# Mutating a minibinder against the major tail protein

The target is the major tail protein: MACDLTGGRAKPCKDAVGGIRKVHFADFGDLGDMPLGTNDEITDMDGTFTYHTYDVKGNSSLETNINSSIENGTTFFEQVVNITLHKLSKEDNKELKLMAFGRPHVLVETFDGNVLLVGREHGAEITGGTMVTGTAMGDLQGYTLTLTANETTMPNFVNGATAADPFAGMTSATATESTQRTL

The starting minibinder is: SEELELMKAMFERMIAKVKRALKKSTDPERRKELERGLREFQKDYKETLELLKKAEEAEKAANN

Structure prediction before any mutation:
């Protein structure tokens, strides 16, 4: 449910999307130009790129802190992705770390089948994360990441995404999923 | 160190990618954000080179 900005009053609010099942990473700038529709949805991407997919645990979330200023007529969106990853190999962990320092674009796939883009303009920056070390079966054995993007919109719905291809609706894009890593 | 060399290579790759994106992009607002990202990567690259230089100097001092 989106915050109401009617009347132009400044109002900090939070919007959250729970139930994240996958995240996809693309390098900053690789998606190309990303025109928006009338509801700020991504209608196309014209990049040629490789993307990397990670399954995440269901306690992962996307939260957006929304601020607007009546006096300036401006709106600021802090998009925060909290992900809990399954245990990765040493090589996968290193690659994810390097990619995350590169201000990636992050596509968040929800259990209801939507894909949302975080960091459309500025990419997402690592702002937190912990290695969760468990002791017994049932403990969370994983890599916890918090990525934050400061944007002028909410996280953007990606039109035409399918379970098999988050970029299926991006007809000007040439997107290739990395075949070197499986989660 | 090996970690710093990997960071150096990563920033070199990102700088090249953003420069290519700038050549392709026609949207003025997106170009501004790509240019900002380029400056940030170039700053990080310079810092990585400085750290590599310091690591090399420390290694030479420790080995002699």
């Amino acid at each position: 449910m989106a915050c109401d900005l009617t009347g132009g009053r400044a109002k900090p609010c939070k919007d959250a999307v729970g139930g994240i099942r996958k995240v996809h990473f693309a390098d900053f700038g690789d998606l190309g130009d990303m025109p928006l529709g009338t509801n700020d949805e991504i209608t196309d991407m014209d990049g040629t790129f490789t993307y990397h997919t990670y399954d995440v645990k269901g306690n992962s979330s996307l939260e957006t802190n929304i601020n607007s200023s009546i006096e300036n007529g401006t709106t600021f969106f802090e998009q925060v992705v909290n992900i809990t990853l399954h245990k990765l190999s040493k090589e996968d962990n290193k690659e994810l770390k390097l990619m995350a320092f590169g201000r990636p674009h992050v596509l968040v796939e929800t259990f209801d089948g939507n894909v949302l883009l975080v960091g459309r303009e500025h990419g997402a920056e690592i702002t937190g994360g912990t290695m969760v070390t468990g002791t017994a079966m049932g403990d969370l054995q994983g890599y916890t990441l918090t990525l934050t993007a400061n944007e002028t919109t909410m996280p953007n719905f990606v039109n035409g995404a399918t379970a098999a291809d988050p970029f299926a609706g991006m007809t000007s894009a040439t997107a290739t999923e990395s075949t070197q890593r499986t989660l | 160190s090996e970690e710093l060399e990997l960071m150096k290579a990563m920033f070199e790759r990102m700088i090249a990618k953003v420069k290519r994106a700038l050549k392709k992009s026609t949207d003025p607002e997106r170009r501004k954000e790509l240019e900002r990202g380029l400056r940030e990567f170039q700053k990080d690259y310079k810092e990585t080179l400085e750290l590599l230089k310091k690591a090399e100097e420390a290694e030479k001092a420790a080995n002699n």

All structures and binding changes here are computed predictions, and none has been checked by measurement.

## 1. Lys17Arg and Thr26Lys

With Lys17Arg and Thr26Lys in the binder, affinity for the target will probably fall sharply. Lys17, on helix 1, originally forms salt bridges with target Asp27 and Asp30, while Thr26, in the loop, only grazes target Asp33. Arginine keeps the charge but is longer and may fit the acidic pair less well. The mutant cannot be placed reliably on the target, so the cause is uncertain. The starting sequence remains the working design.

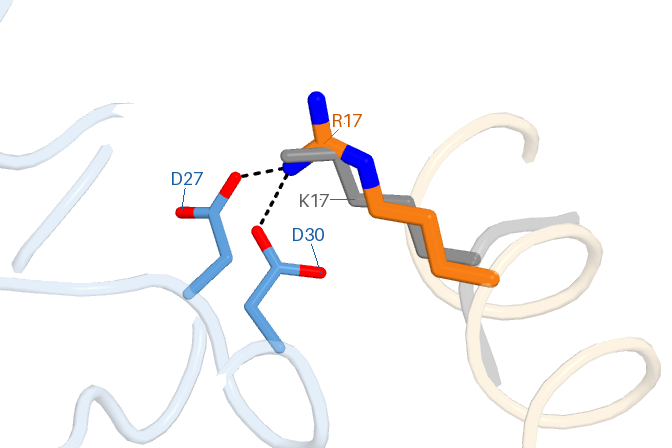
Lys17Arg beside target Asp27 and Asp30, with the old side chain in gray, the new one in orange and target residues in blue. Only one of the repeated predictions is pictured each time, with dashes for its possible hydrogen bonds; the description keeps to bonds found in a majority of the models.

## 2. Arg13Thr, Leu34Ser and Arg36Lys

After Arg13Thr, Leu34Ser and Arg36Lys, the complex is predicted to form much less readily. In the working design, Arg13 on helix 1 pairs with target Asp27. On helix 2, Leu34 rests against target Phe28, and Arg36 hydrogen-bonds to target His122. A small, polar serine would plausibly cover an aromatic ring poorly, but there is no trustworthy model of this mutant's complex to check.

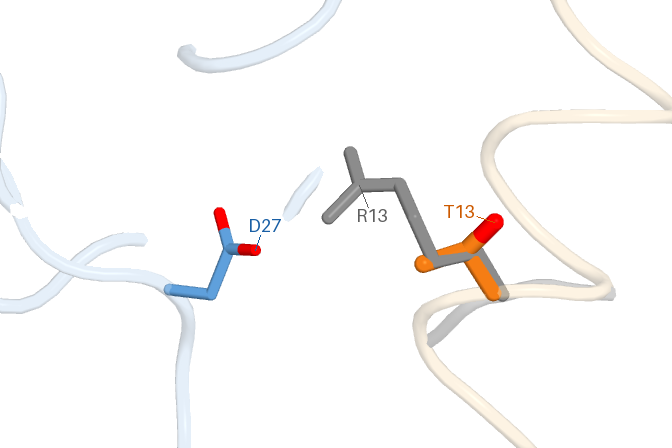
Arg13Thr near target Asp27, with the mutant overlaid on the earlier design's pose.

## 3. Glu2Arg and Glu33Gln

In predicted binding, the Glu2Arg and Glu33Gln mutant is improved. Glu33, on helix 2, holds a negative charge close to target Glu121. Neutral glutamine instead lies against target Phe28 and Glu121 and hydrogen-bonds to the backbone of target Arg120 and Glu121. Binder Asp44 also gains a salt bridge with target Arg103.

On helix 1, Glu2 merely brushes target Lys94, and Arg2 makes no lasting contact. Relief of repulsion at position 33 is thus the likelier explanation, though the mutations are not tested separately. Both enter the working design.

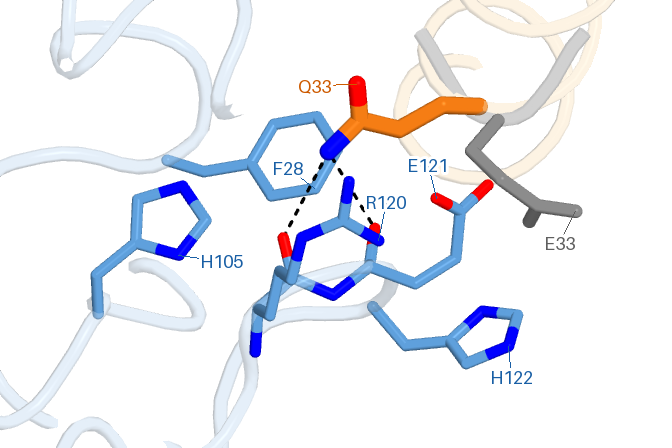
Glu33Gln among target Phe28, His105, Arg120, Glu121 and His122.

## 4. Met14Asn and Gln33Glu

Judged against the new working design, the computed effect of Met14Asn and Gln33Glu is a large reduction in binding. Met14, on helix 1, leans on target Asp27, whereas the shorter asparagine hardly reaches target Asp27 and Gly102. Glu33 gives up the backbone hydrogen bonds and again sets a like charge beside target Glu121. Looser packing and renewed repulsion may both contribute.

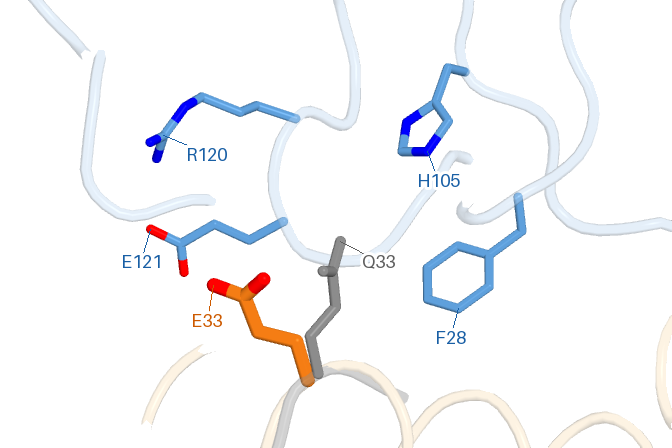
Gln33Glu with target Phe28, His105, Arg120 and Glu121.

## 5. Arg13Pro and Gln33Thr

Arg13Pro with Gln33Thr is expected to be very harmful to binding. The mutations remove the arginine paired with target Asp27 and the glutamine bonded to the backbone of target Arg120 and Glu121. No dependable bound structure emerges, but general chemistry suggests two problems: proline lacks the amide hydrogen needed within a helix, and threonine has less reach than glutamine.

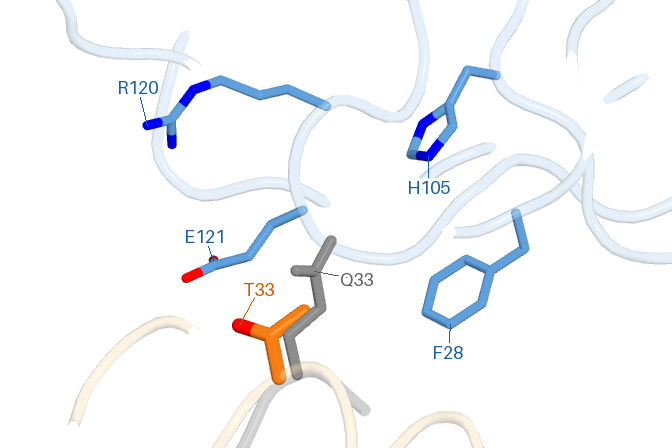
Gln33Thr with target Phe28, His105, Arg120 and Glu121.

## 6. Arg30Leu and Gln33Leu

With Arg30Leu and Gln33Leu, affinity is predicted to drop steeply. Arg30, on helix 2, normally hydrogen-bonds to the backbone of target Gly29, lies along target Gly32 and pairs with target Asp33. A leucine side chain can supply neither these polar bonds nor those of binder Gln33. That loss may explain the result, although the mutant's placement is uncertain.

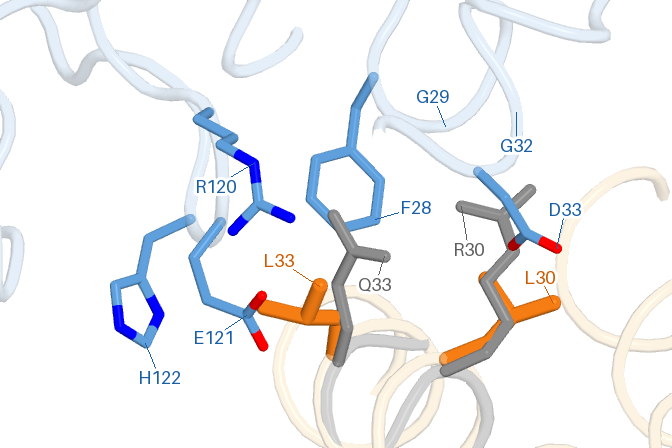
Arg30Leu and Gln33Leu overlaid on the earlier design's pose, near target Phe28, Gly29, Gly32, Asp33, Arg120, Glu121 and His122.

## 7. Arg2Met, Leu6Val and Lys17His

Following Arg2Met, Leu6Val and Lys17His, all on helix 1, the modelled complex forms far less readily. Position 2 has no steady contact either way. Leu6 spans target Lys94 and Leu98, but the smaller valine reaches only Leu98. His17 trades lysine's two salt bridges for hydrogen bonds to target Asp30 and the backbone of target Phe28, and binder Met10 loses touch with target Gly102. Mostly uncharged, histidine is probably a poorer partner for the acidic loop.

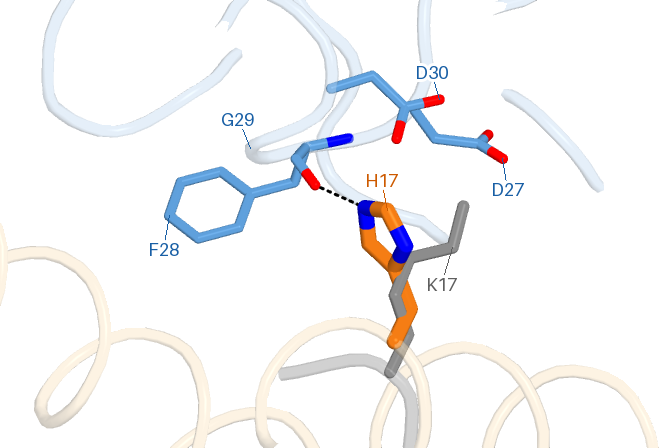
Lys17His beside target Asp27, Phe28, Gly29 and Asp30.

## 8. Arg30Lys and Asp44Thr

The Arg30Lys and Asp44Thr mutant is impaired in predicted binding. Lys30 keeps none of arginine's contacts with target Gly29, Gly32 and Asp33. Further along helix 2, Thr44 gives up the salt bridge to target Arg103 and meets target Gly129, Thr130 and Tyr143, hydrogen-bonding to the Gly129 backbone. The binder sits differently here, so these new contacts need not mean a better fit.

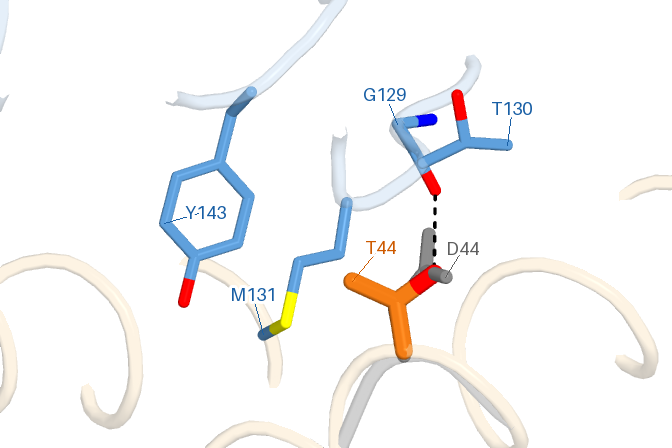
Asp44Thr near target Gly129, Thr130, Met131 and Tyr143, with the old binder overlaid on the new pose.

## 9. Met7His and Arg13Leu

Relative to the working design, the predicted effect of Met7His and Arg13Leu is reduced binding. Histidine retains the contact that Met7 makes from helix 1 with target Phe101, though its greater polarity may suit that ring less. Leu13 cannot pair with target Asp27 and only skims target Thr182 and Leu183. The contacts do not settle which mutation is responsible.

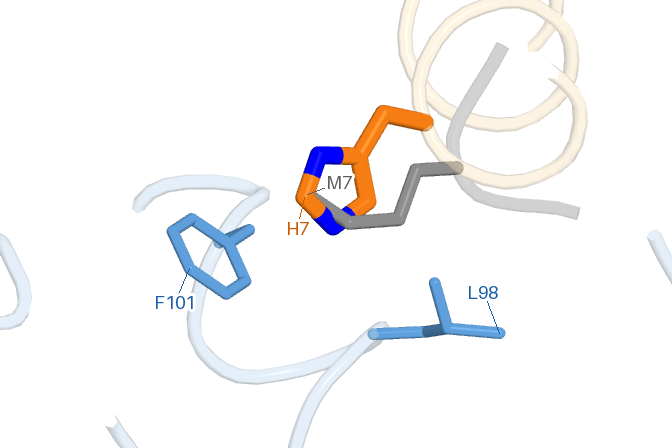
Met7His beside target Leu98 and Phe101.

## 10. Met7Ser and Gln33Phe

Met7Ser with Gln33Phe is computed to be highly detrimental to binding. Ser7 still touches target Phe101 but offers less nonpolar surface. Phe33 lies against target Phe28, Gly29 and Glu121 without glutamine's hydrogen bonds. Binder Arg30 loses its salt bridge to target Asp33, and binder Glu40 its packing against target Arg103. New contacts from binder Met14, Arg36 and Glu40 apparently do not compensate.

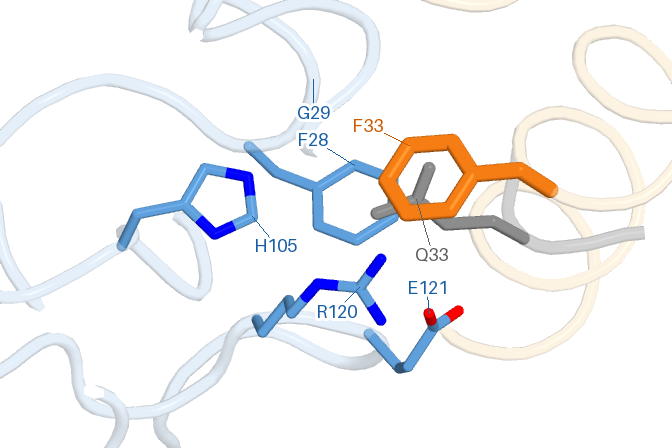
Gln33Phe among target Phe28, Gly29, His105, Arg120 and Glu121.

## 11. Met14His and Gly37Ile

With Met14His and Gly37Ile, affinity is expected to decrease greatly. His14 leaves target Asp27 for target Phe28 and Gly102. On helix 2, Gly37 scarcely meets target Phe28, whereas isoleucine presses against target His122. The binder shifts, perhaps to accommodate the bulk. Despite some new contacts, it loses the salt bridges from Glu3 to target Lys97 and from Arg30 to target Asp33.

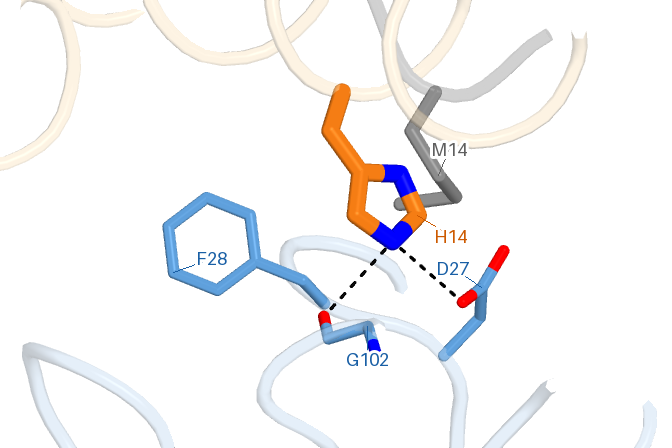
Met14His with target Asp27, Phe28 and Gly102.

## 12. Arg13Ala and Arg36Tyr

After Arg13Ala and Arg36Tyr, the complex is predicted to form more readily. Tyr36 gives up arginine's salt bridge to target Glu121 and hydrogen bond to target His122, but rests against target His122 and Arg103 and hydrogen-bonds to the latter. A neutral ring may suit the neighbourhood of Arg103 better than another positive charge.

Ala13 makes no steady contact, and binder Asp44 loses its link to target Arg103, so a design can shed salt bridges and still fare better. Both mutations join the working design.

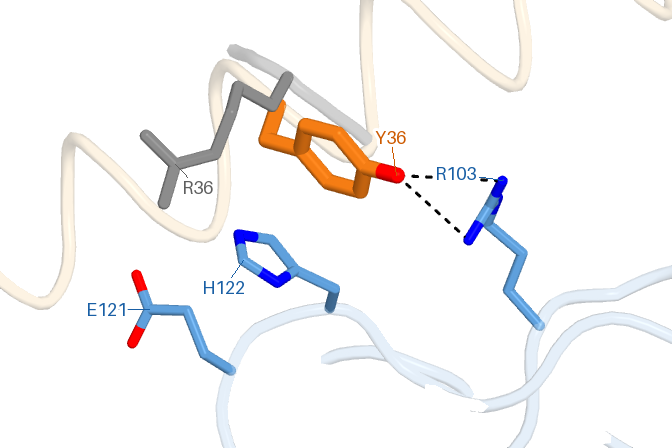
Arg36Tyr beside target Arg103, Glu121 and His122.

## 13. Arg2Glu, Ala21Tyr and Asp27Ser

In modelled binding, the Arg2Glu, Ala21Tyr and Asp27Ser mutant is improved. Ala21, on helix 1, has no stable contact, while tyrosine reaches target Gly29 and Asp30 and hydrogen-bonds to Asp30. In the loop, the binder's own Asp27 sits near the like charge of target Asp33, and serine replaces that encounter with a hydrogen bond. Position 2 stays unengaged.

Added packing and reduced repulsion could both help, outweighing the bond that binder Gln33 loses to the backbone of target Glu121. All three mutations are carried forward.

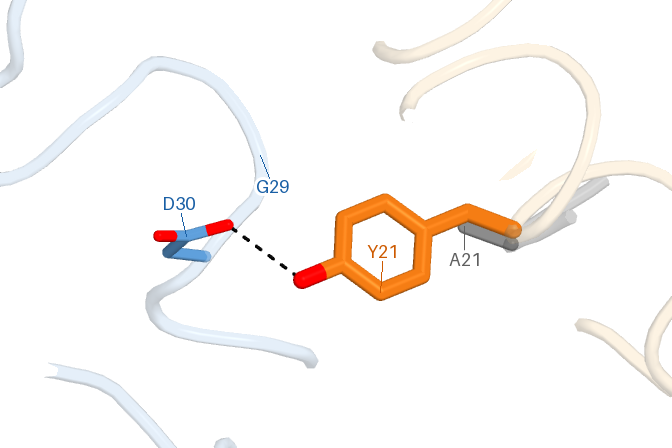
Ala21Tyr beside target Gly29 and Asp30.

## 14. Arg30Lys and Tyr36Arg

Against this working design, the expected effect of Arg30Lys and Tyr36Arg is weaker binding. Lys30 bonds to the backbone of target Gly29 and Gly32 but no longer touches target Asp33, which also loses its bond to binder Ser27. Arg36 keeps contact with target His122 but not target Arg103. Either loss could matter, even though binder Gln33 regains its bond to target Glu121.

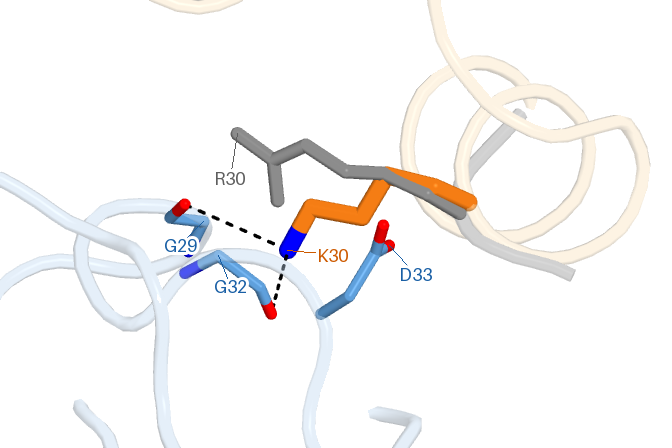
Arg30Lys with target Gly29, Gly32 and Asp33.

## 15. Leu6Phe, Tyr36Ser and Phe41Trp

Together, Leu6Phe, Tyr36Ser and Phe41Trp are predicted to damage binding severely. Phe6 keeps target Lys94 but loses target Leu98, and the short Ser36 makes no lasting contact. Trp41, on helix 2, meets target Phe28, Gly102 and Arg103 as phenylalanine does. However, binder Glu40 parts from target Arg103, and binder Met14 from target Phe28. A looser hold around target Arg103 is one plausible cause.

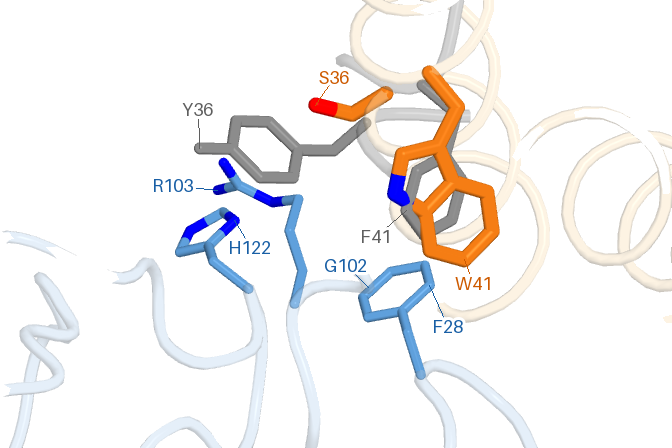
Phe41Trp and Tyr36Ser among target Phe28, Gly102, Arg103 and His122.

## 16. Leu6Val, Lys17Tyr and Tyr36His

With Leu6Val, Lys17Tyr and Tyr36His, predicted affinity is far lower. The mutations shorten the side chain facing target Lys94 and Leu98, remove the charge paired with target Asp27 and Asp30, and shrink the ring beside target Arg103 and His122. Any of these might contribute, but the bound arrangement is too uncertain to say.

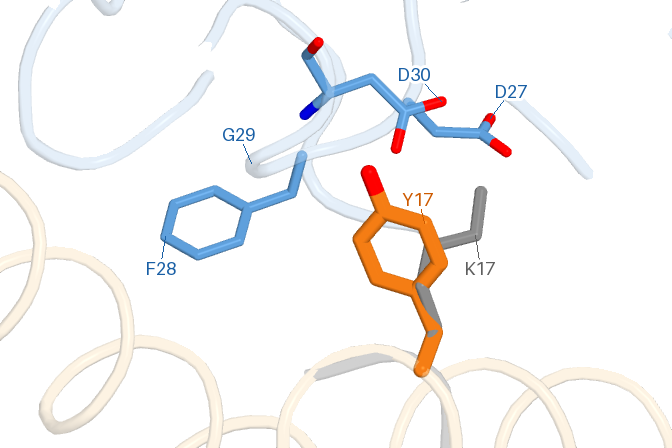
Lys17Tyr overlaid on the earlier design's pose, beside target Asp27, Phe28, Gly29 and Asp30.

## What the target wants from a binder

Mutant 13 is the best design overall and is predicted to bind far better than the start. It carries Arg13Ala, Ala21Tyr, Asp27Ser, Glu33Gln and Arg36Tyr, with position 2 back at glutamate.

Its sequence is: SEELELMKAMFEAMIAKVKRYLKKSTSPERRKQLEYGLREFQKDYKETLELLKKAEEAEKAANN

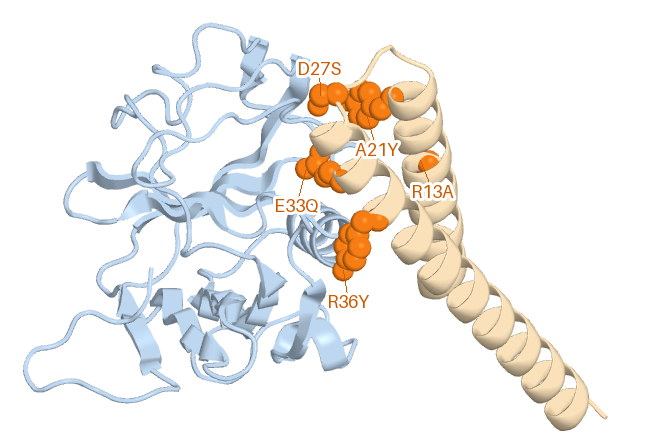
The final complex, with the target in pale blue, the binder in pale orange and side chains that differ from the start as orange spheres.

Every mutant combines several mutations, so preferences at single positions are inferences. Along the target's acidic loop, from Asp27 to Asp33, the predictions favor positive charges and hydrogen-bond donors: binder Lys17 and Arg30, supported by Tyr21 and Ser27. Binder position 13 can do without its charge. Beside target Glu121 they favor a neutral amide, Gln33, and at target Arg103 the ring of Tyr36 and the negative charge of Glu40.

They also favor keeping the binder's nonpolar face, where Leu6, Met7, Met10, Met14 and Phe41 together cover target Leu98, Phe101, Gly102 and Phe28. Binder Glu3 pairs with target Lys97 at its edge.

The predictions argue against acidic side chains at binder positions 27 and 33, nonpolar or short replacements for Gln33, and smaller or more polar residues on the nonpolar face. Mutants with proline at position 13 or bulk at position 37 also fare poorly, as do all that replace Lys17 or Arg30, even when the charge is preserved.